# Fitting a nanobody to the helical face of XisI

This site on the bacterial protein XisI poses a problem of mixed chemistry. Its largely helical surface sets greasy side chains among lysines, glutamates and glutamines, so a binder has to cover the hydrophobic parts without leaving polar groups buried and unpaired. All structures and outcomes here are model predictions, untested at the bench.

Target sequence: MEKIDKYSQIIQAILTKYGNYKPKREENKNSLIFDTFNHHYQLIRVGWNNLNRVYHSVMRFDIKNCKIWIQQNMTDVDLAQEILEMGVSKEDIMLGLQPPYKRPYTGYGVA

Starting nanobody: QVQLQESGGGLVQAGGSLRLSCAASGRIDSALFMGWFRQAPGTEREFVAAIIVIFDSPYYADSVKGRFTISIDKAKNTVYLQMNSLKPEDTAVYYCAAYVFGPTGRLERYWGQGTQVTVSS

The predicted pose of the binder on its target:
């Protein structure tokens, strides 16, 4: 579907740009994981802070039912606003970090 | 910093064509997105068309699909919008936009000053 391919490309472009941002510690690296078949897209951080293992999802998007789901955001970036400003309509942006009953009050998609 | 300058707007009869240009100063090879938005009086600025730069992939609002074509000439740092089969509802100020990774470590949006397109019936 052309819409899903467009959304996939927008997500991949966003994650690629944020993935090029170098972590503060050189032991840590950003890694991109793109599953274009199931539409799971992730930026992870892998490394060490001294003796502590660093391994977590920094940003995660899914495409479900022709909508972009923001499933993880460990940054202060407003990812929904950035996607909106790339020409995606508000009803197609799902705030996955919000429980379903709160979504009607966000101005973004509800289902 | 990036500066964007639009040109090519004007008055045209319905069914006619115009070609808008957006010349960029500064580096656009690291841009995420280059595209066009438009705003008619009393409305919000709306998306028209864009290119996802790393994929060289154009995409369009439904209202212009099949009539408008976006393209990029990287050698000239210029994005073009070919507008065919123009309708009176296409009348608006057309703004060029670019998203580029800025010095703050965030994607920064840059806008041109706009160019007026008027389609008479």
């Amino acid at each position: 579907m052309e819409k899903i391919d467009k959304y996939s490309q927008i997500i991949q472009a966003i994650l690629t740009k944020y993935g090029n941002y170098k972590p503060k510690r050189e032991e840590n690296k950003n890694s991109l994981i793109f599953d274009t078949f199931n539409h799971h897209y992730q930026l992870i951080r892998v490394g060490w802070n001294n003796l502590n293992r660093v391994y977590h999802s920094v940003m995660r998007f899914d495409i479900k039912n022709c909508k972009i789901w923001i499933q993880q955001n460990m940054t202060d970036v407003d990812l929904a606003q950035e996607i909106l400003e790339m020409g995606v309509s508000k009803e197609d942006i799902m705030l996955g970090l919000q429980p379903p009953y709160k979504r009607p009050y966000t101005g973004y998609g509800v289902a | 910093q990036v500066q964007l300058q639009e040109s090519g707007g004007g008055l045209v009869q319905a069914g006619g064509s115009l070609r808008l240009s957006c010349a960029a100063s500064g580096r656009i090879d690291s841009a995420l997105f280059m595209g066009w938005f438009r705003q008619a009086p009393g409305t919000e600025r709306e998306f028209v068309a864009a290119i996802i730069v790393i994929f060289d992939s154009p995409y369009y609002a439904d209202s212009v699909k099949g009539r408008f074509t976006i393209s990029i000439d990287k050698a000239k740092n210029t994005v073009y919008l070919q507008m065919n089969s123009l309708k009176p509802e296409d009348t608006a100020v057309y703004y060029c936009a670019a998203y580029v990774f800025g010095p703050t470590g965030r994607l920064e949006r840059y806008w041109g000053q706009g160019t007026q397109v008027t389609v008479s019936s």

Numbering runs sequentially along each chain, with no antibody scheme. Each step modifies the incumbent, the best design so far.

## Y to V at position 59

For this binder, Y to V at position 59 in CDR2 is predicted to hinder binding severely. Y59 lies against the target's K6 and I10 and hydrogen-bonds to its M86 backbone. Valine has neither the reach nor the hydroxyl, which probably explains why no reliable docking emerges.

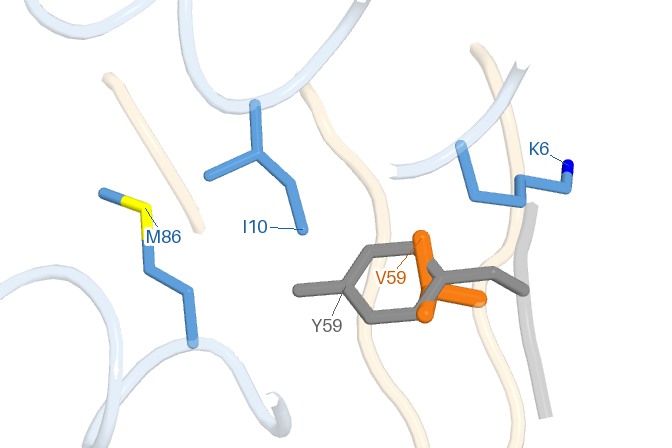
Y to V at position 59 near target K6, I10 and M86, with the old side chain gray, the new one orange and target residues blue. The close-ups each come from a single predicted structure, whose polar contacts are dashed; the text counts only contacts that most of the models share.

## F to Y at position 33

The binder with F to Y at position 33 in CDR1 is predicted to match the incumbent. Tyrosine keeps the contact with target M86, touches E85 and hydrogen-bonds to its backbone. The new bond may only repay the cost of taking a hydroxyl out of water. F33 stays.

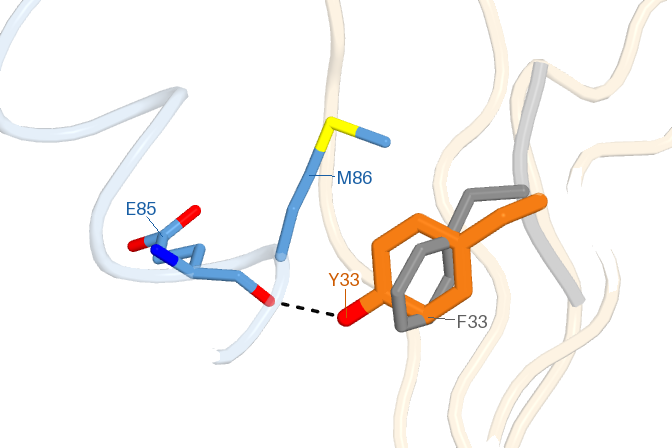
F to Y at position 33, with target E85 and M86.

## F to M at position 101

If we introduce F to M at position 101 in CDR3, we can expect tighter binding. The side chain trades target Y21 for Y18 while staying against K17, and the binder's L107 gains a backbone hydrogen bond to Y18. Flexible methionine plausibly settles where a rigid ring cannot. This becomes the incumbent.

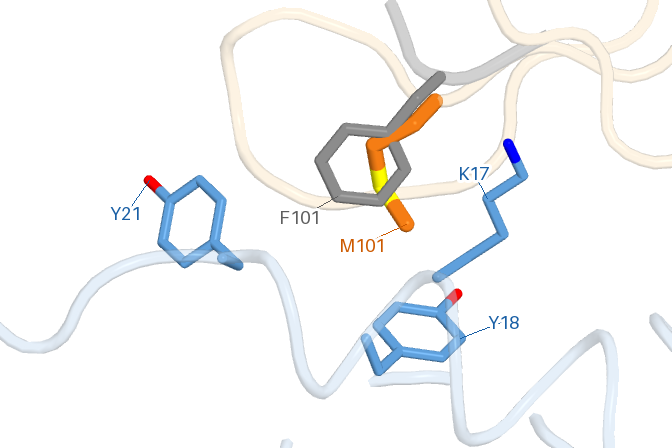
F to M at position 101, with target K17, Y18 and Y21.

## R to T at position 109

What R to T at position 109 in CDR3 produces is weaker predicted binding. Arginine rests against target E85 and forms a salt bridge with it; threonine offers only a hydrogen bond, and the binder's Y99 stops packing against E85 too. Length and positive charge both seem useful, so R109 stays.

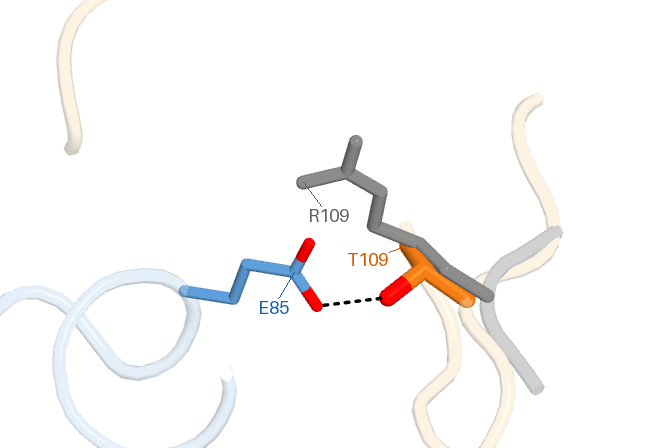
R to T at position 109, with target E85.

## F to L at position 33

Against the target, the variant with F to L at position 33 is modelled on par with the incumbent. Leucine covers target M86 as phenylalanine does, suggesting that this contact needs no aromatic ring. The swap is not kept.

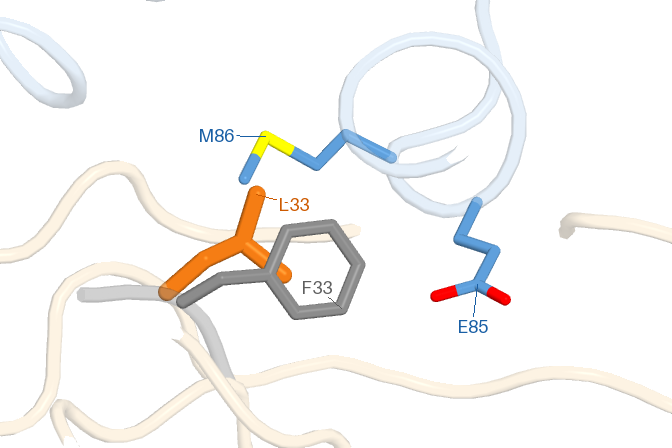
F to L at position 33, with target E85 and M86.

## F to Y at position 33, I to M at position 52

Combining F to Y at position 33 with I to M at position 52 is predicted to hinder binding badly. The model cannot place the binder with confidence. Y33 was tolerated earlier, so suspicion falls on losing CDR2's branched I52, which nestles against target Q9 and I10, although the combination could be responsible.

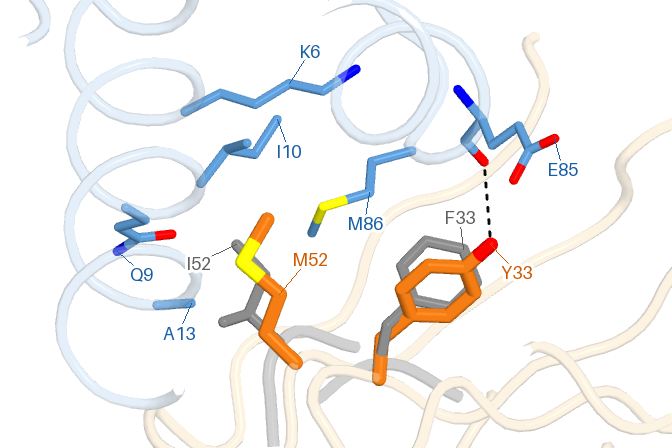
I to M at position 52 and F to Y at position 33, with target residues including Q9, I10 and M86.

## F to H at position 55, G to P at position 105

The binder with F to H at position 55 and G to P at position 105 is predicted to fall far behind the incumbent. No trustworthy complex appears. Histidine puts a more polar ring where CDR2 lies across target Q9 and Q12, while proline stiffens CDR3 where glycine grazed target Y18 and Y21. Either could be at fault.

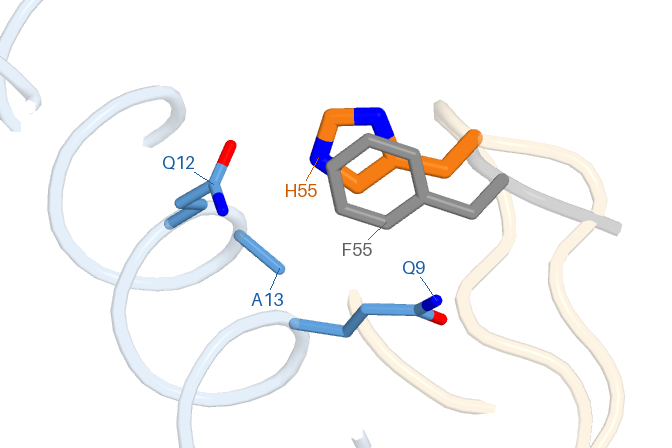
F to H at position 55, with target Q9, Q12 and A13.

## F to W at position 55

If we introduce F to W at position 55, the model gives looser binding. Tryptophan keeps target Q9 and Q12 and also reaches A13. The contacts don't explain the loss, though the larger ring may fit awkwardly against the helix.

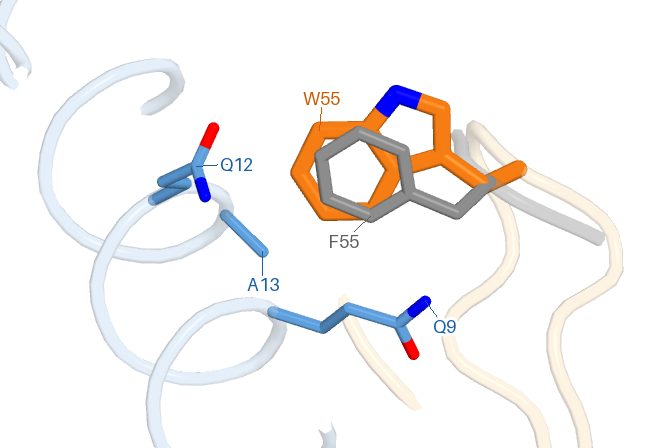
F to W at position 55, with target Q9, Q12 and A13.

## F to A at position 55

What F to A at position 55 produces is much weaker predicted binding. The nanobody docks differently, with A55 against target M86 instead of Q9 and Q12. The phenyl ring apparently helps fix the binder's orientation, and it stays.

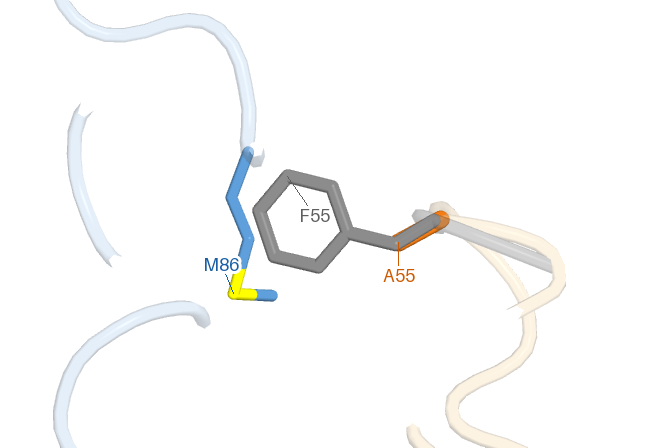
F to A at position 55 near target M86, with the old binder overlaid on the new pose.

## G to W at position 105

The variant with G to W at position 105 performs worse than the incumbent in the model. Where glycine only skims target Y18 and Y21, tryptophan presses against both and against T75. Perhaps the loop needs glycine's backbone freedom more than extra contact.

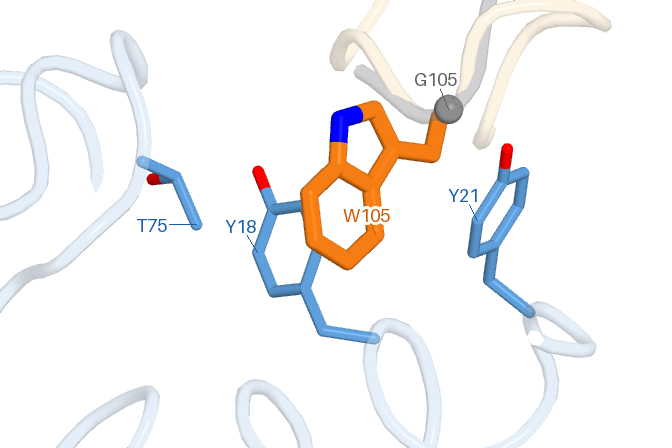
G to W at position 105, with target Y18, Y21 and T75.

## I to M at position 54

For this binder, I to M at position 54 in CDR2 is predicted to help binding. Both residues touch target A13 and T16, and the binder's L107 actually loses its hold on Y18. The contacts leave the gain unexplained, but an unbranched chain may lie better along these small residues. M54 joins M101 in the incumbent.

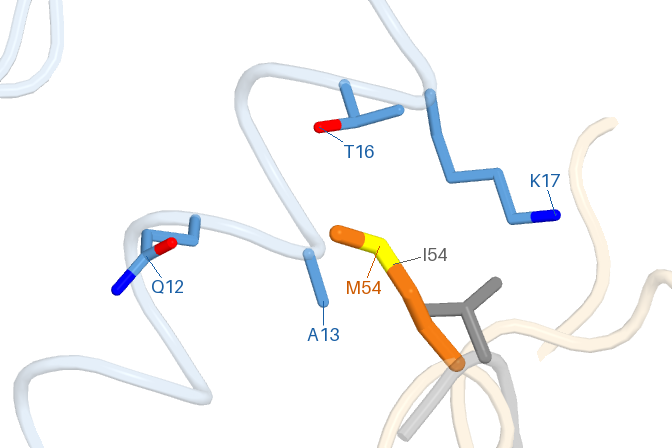
I to M at position 54, with target Q12, A13, T16 and K17.

## F to Y at position 55, G to V at position 102

The binder with F to Y at position 55 and G to V at position 102 is predicted to underperform the incumbent by a wide margin. Tyrosine keeps target Q9 and Q12, while valine loses glycine's faint touch on Y21. A constrained CDR3 or an unwelcome hydroxyl could be the cause.

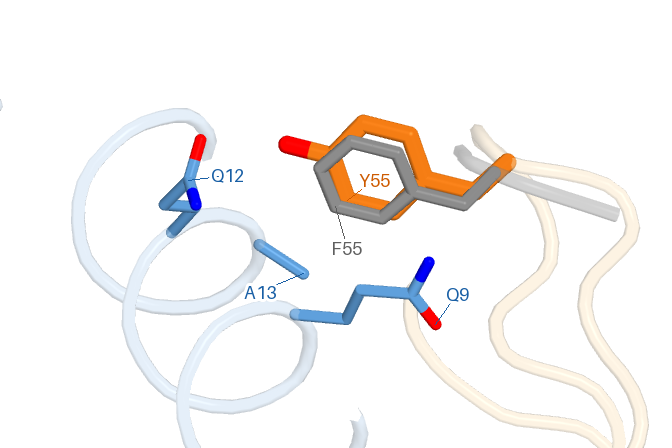
F to Y at position 55, with target Q9, Q12 and A13.

## P to D at position 103

If we introduce P to D at position 103 in CDR3, predicted binding holds steady. Both residues merely brush target Y21, so this spot seems peripheral enough to accept a charge. P103 stays.

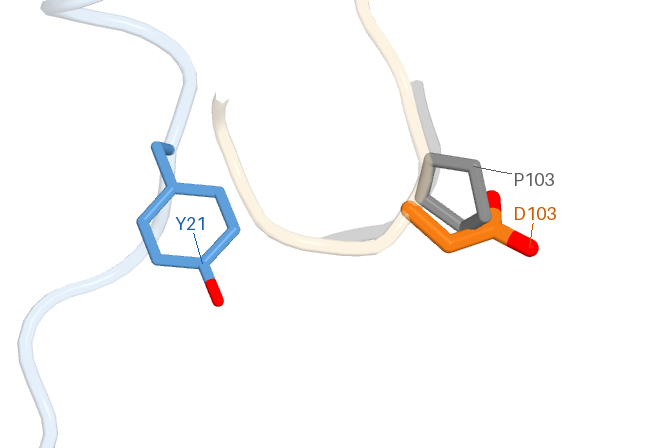
P to D at position 103, with target Y21.

## F to Y at position 55, L to D at position 107

Together, F to Y at position 55 and L to D at position 107 produce far weaker predicted binding. Y55 adds a hydrogen bond to target Q12, but D107 abandons leucine's contact with target E82, possibly through charge repulsion. The binder's S30 also loses its backbone bond to K17, and its M101 leaves Y18. Since Y55 is never tried alone, blame remains unassigned.

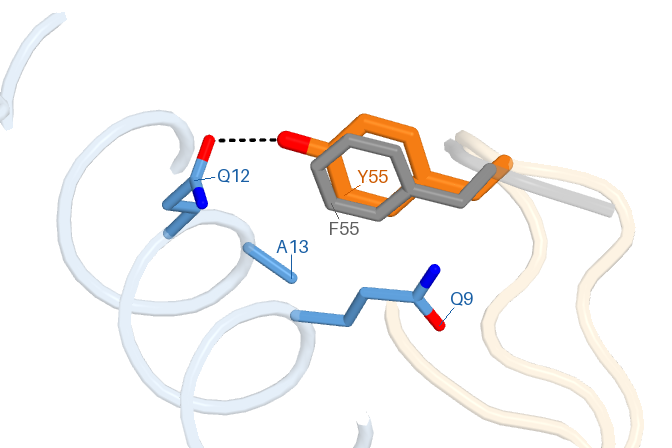
F to Y at position 55, with target Q9, Q12 and A13.

## G to S at position 105, R to F at position 109

The variant with G to S at position 105 and R to F at position 109 is modelled as worse than the incumbent. Serine meets target Y21, and the binder's L107 gains backbone bonds to Y18 and E82, but its I52 slips off I10. Phenylalanine touches target E85 without a salt bridge. That loss echoes the threonine result, though serine may contribute.

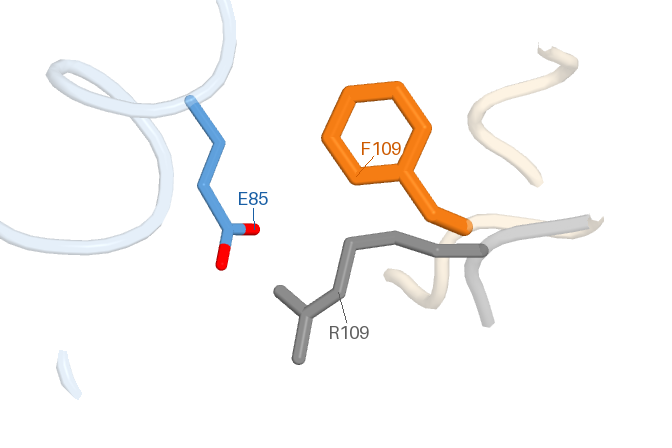
R to F at position 109, with target E85.

## L to W at position 32

For this binder, L to W at position 32 in CDR1 is predicted to hinder binding sharply. Tryptophan meets the same target residues, A13, I14, K17 and M86, but the binder's S30 loses its bond to K17 and its M101 loses Y18. The bulky ring probably overfills the space and pushes its neighbors away.

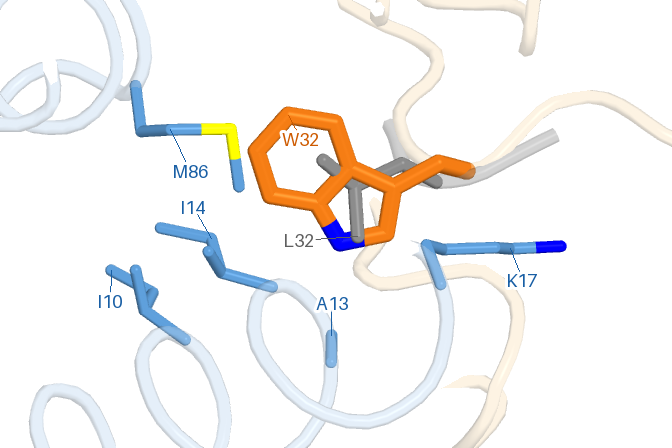
L to W at position 32, with target I10, A13, I14, K17 and M86.

## T to D at position 104, E to K at position 108

The binder with T to D at position 104 and E to K at position 108 is predicted to outbind the incumbent. D104, like threonine, only skims target Y21, and neither residue at 108 makes lasting target contact. However, the binder's R109 gains a salt bridge to target E82. Rearranging CDR3's charges may favor this pairing, though neither swap can be credited alone. Both are carried forward.

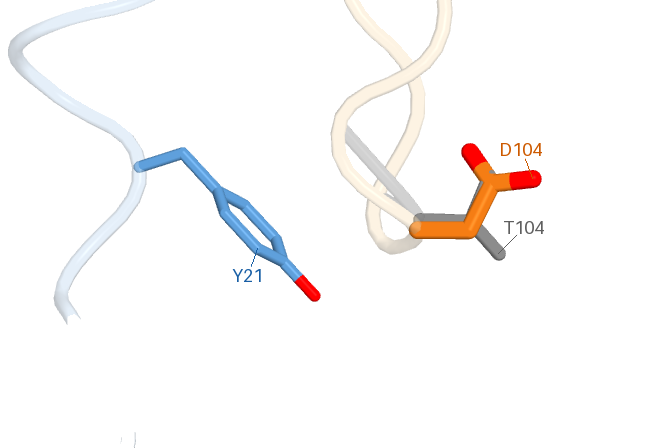
T to D at position 104, with target Y21.

## F to L at position 33, in the new background

If we introduce F to L at position 33 now, we again see steady predicted binding. Leucine still covers target M86. The binder's I52 picks up Q9 and its L107 picks up K17 and Y18, while its R109 loses the bridge to E82. These shifts may cancel, and F33 stays.

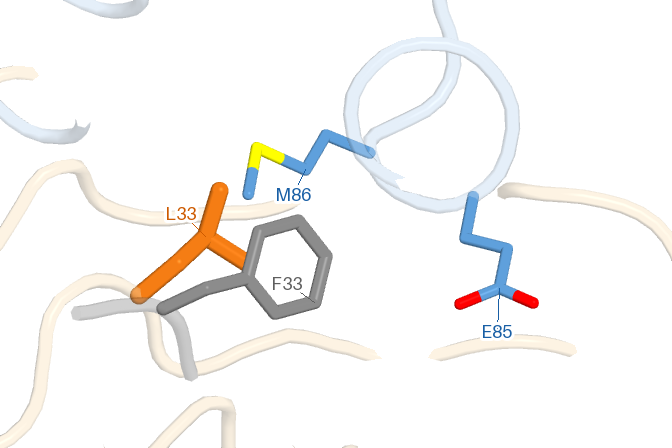
F to L at position 33, with target E85 and M86.

## What this target wants

The best design carries M54, M101, D104 and K108. It docks confidently and is predicted to bind far better than the starting nanobody.

Final sequence: QVQLQESGGGLVQAGGSLRLSCAASGRIDSALFMGWFRQAPGTEREFVAAIIVMFDSPYYADSVKGRFTISIDKAKNTVYLQMNSLKPEDTAVYYCAAYVMGPDGRLKRYWGQGTQVTVSS

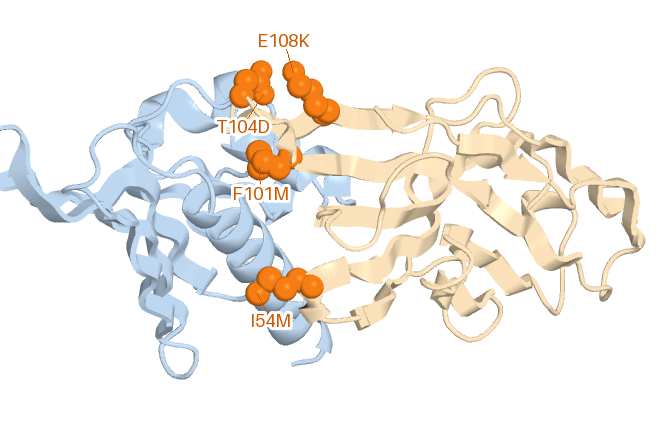
The final complex, with the target pale blue, the binder pale orange and side chains changed from the start as orange spheres.

The predictions favor well-fitted hydrophobic side chains along the target's helical face. On the binder, that means leucine at 32 against target A13, I14, K17 and M86, methionine at 54 over A13 and T16, and methionine at 101 against K17 and Y18. They favor phenylalanine at 55 across target Q9 and Q12, and tyrosine at 59 to bridge K6, I10 and the M86 backbone. Position 33 accepts F, Y or L, while I52 and L107 look safest retained.

Near target E82 and E85, the model prefers arginine at binder position 109, and the peripheral positions 103 and 104 can carry aspartate. It disfavors shrinking 55 or 59, removing the charge at 109 and, less certainly, replacing the glycines at 102 and 105. Avoid bulk for its own sake: tryptophan at 32, 55 or 105 keeps or extends that position's contacts, yet weakens predicted binding each time.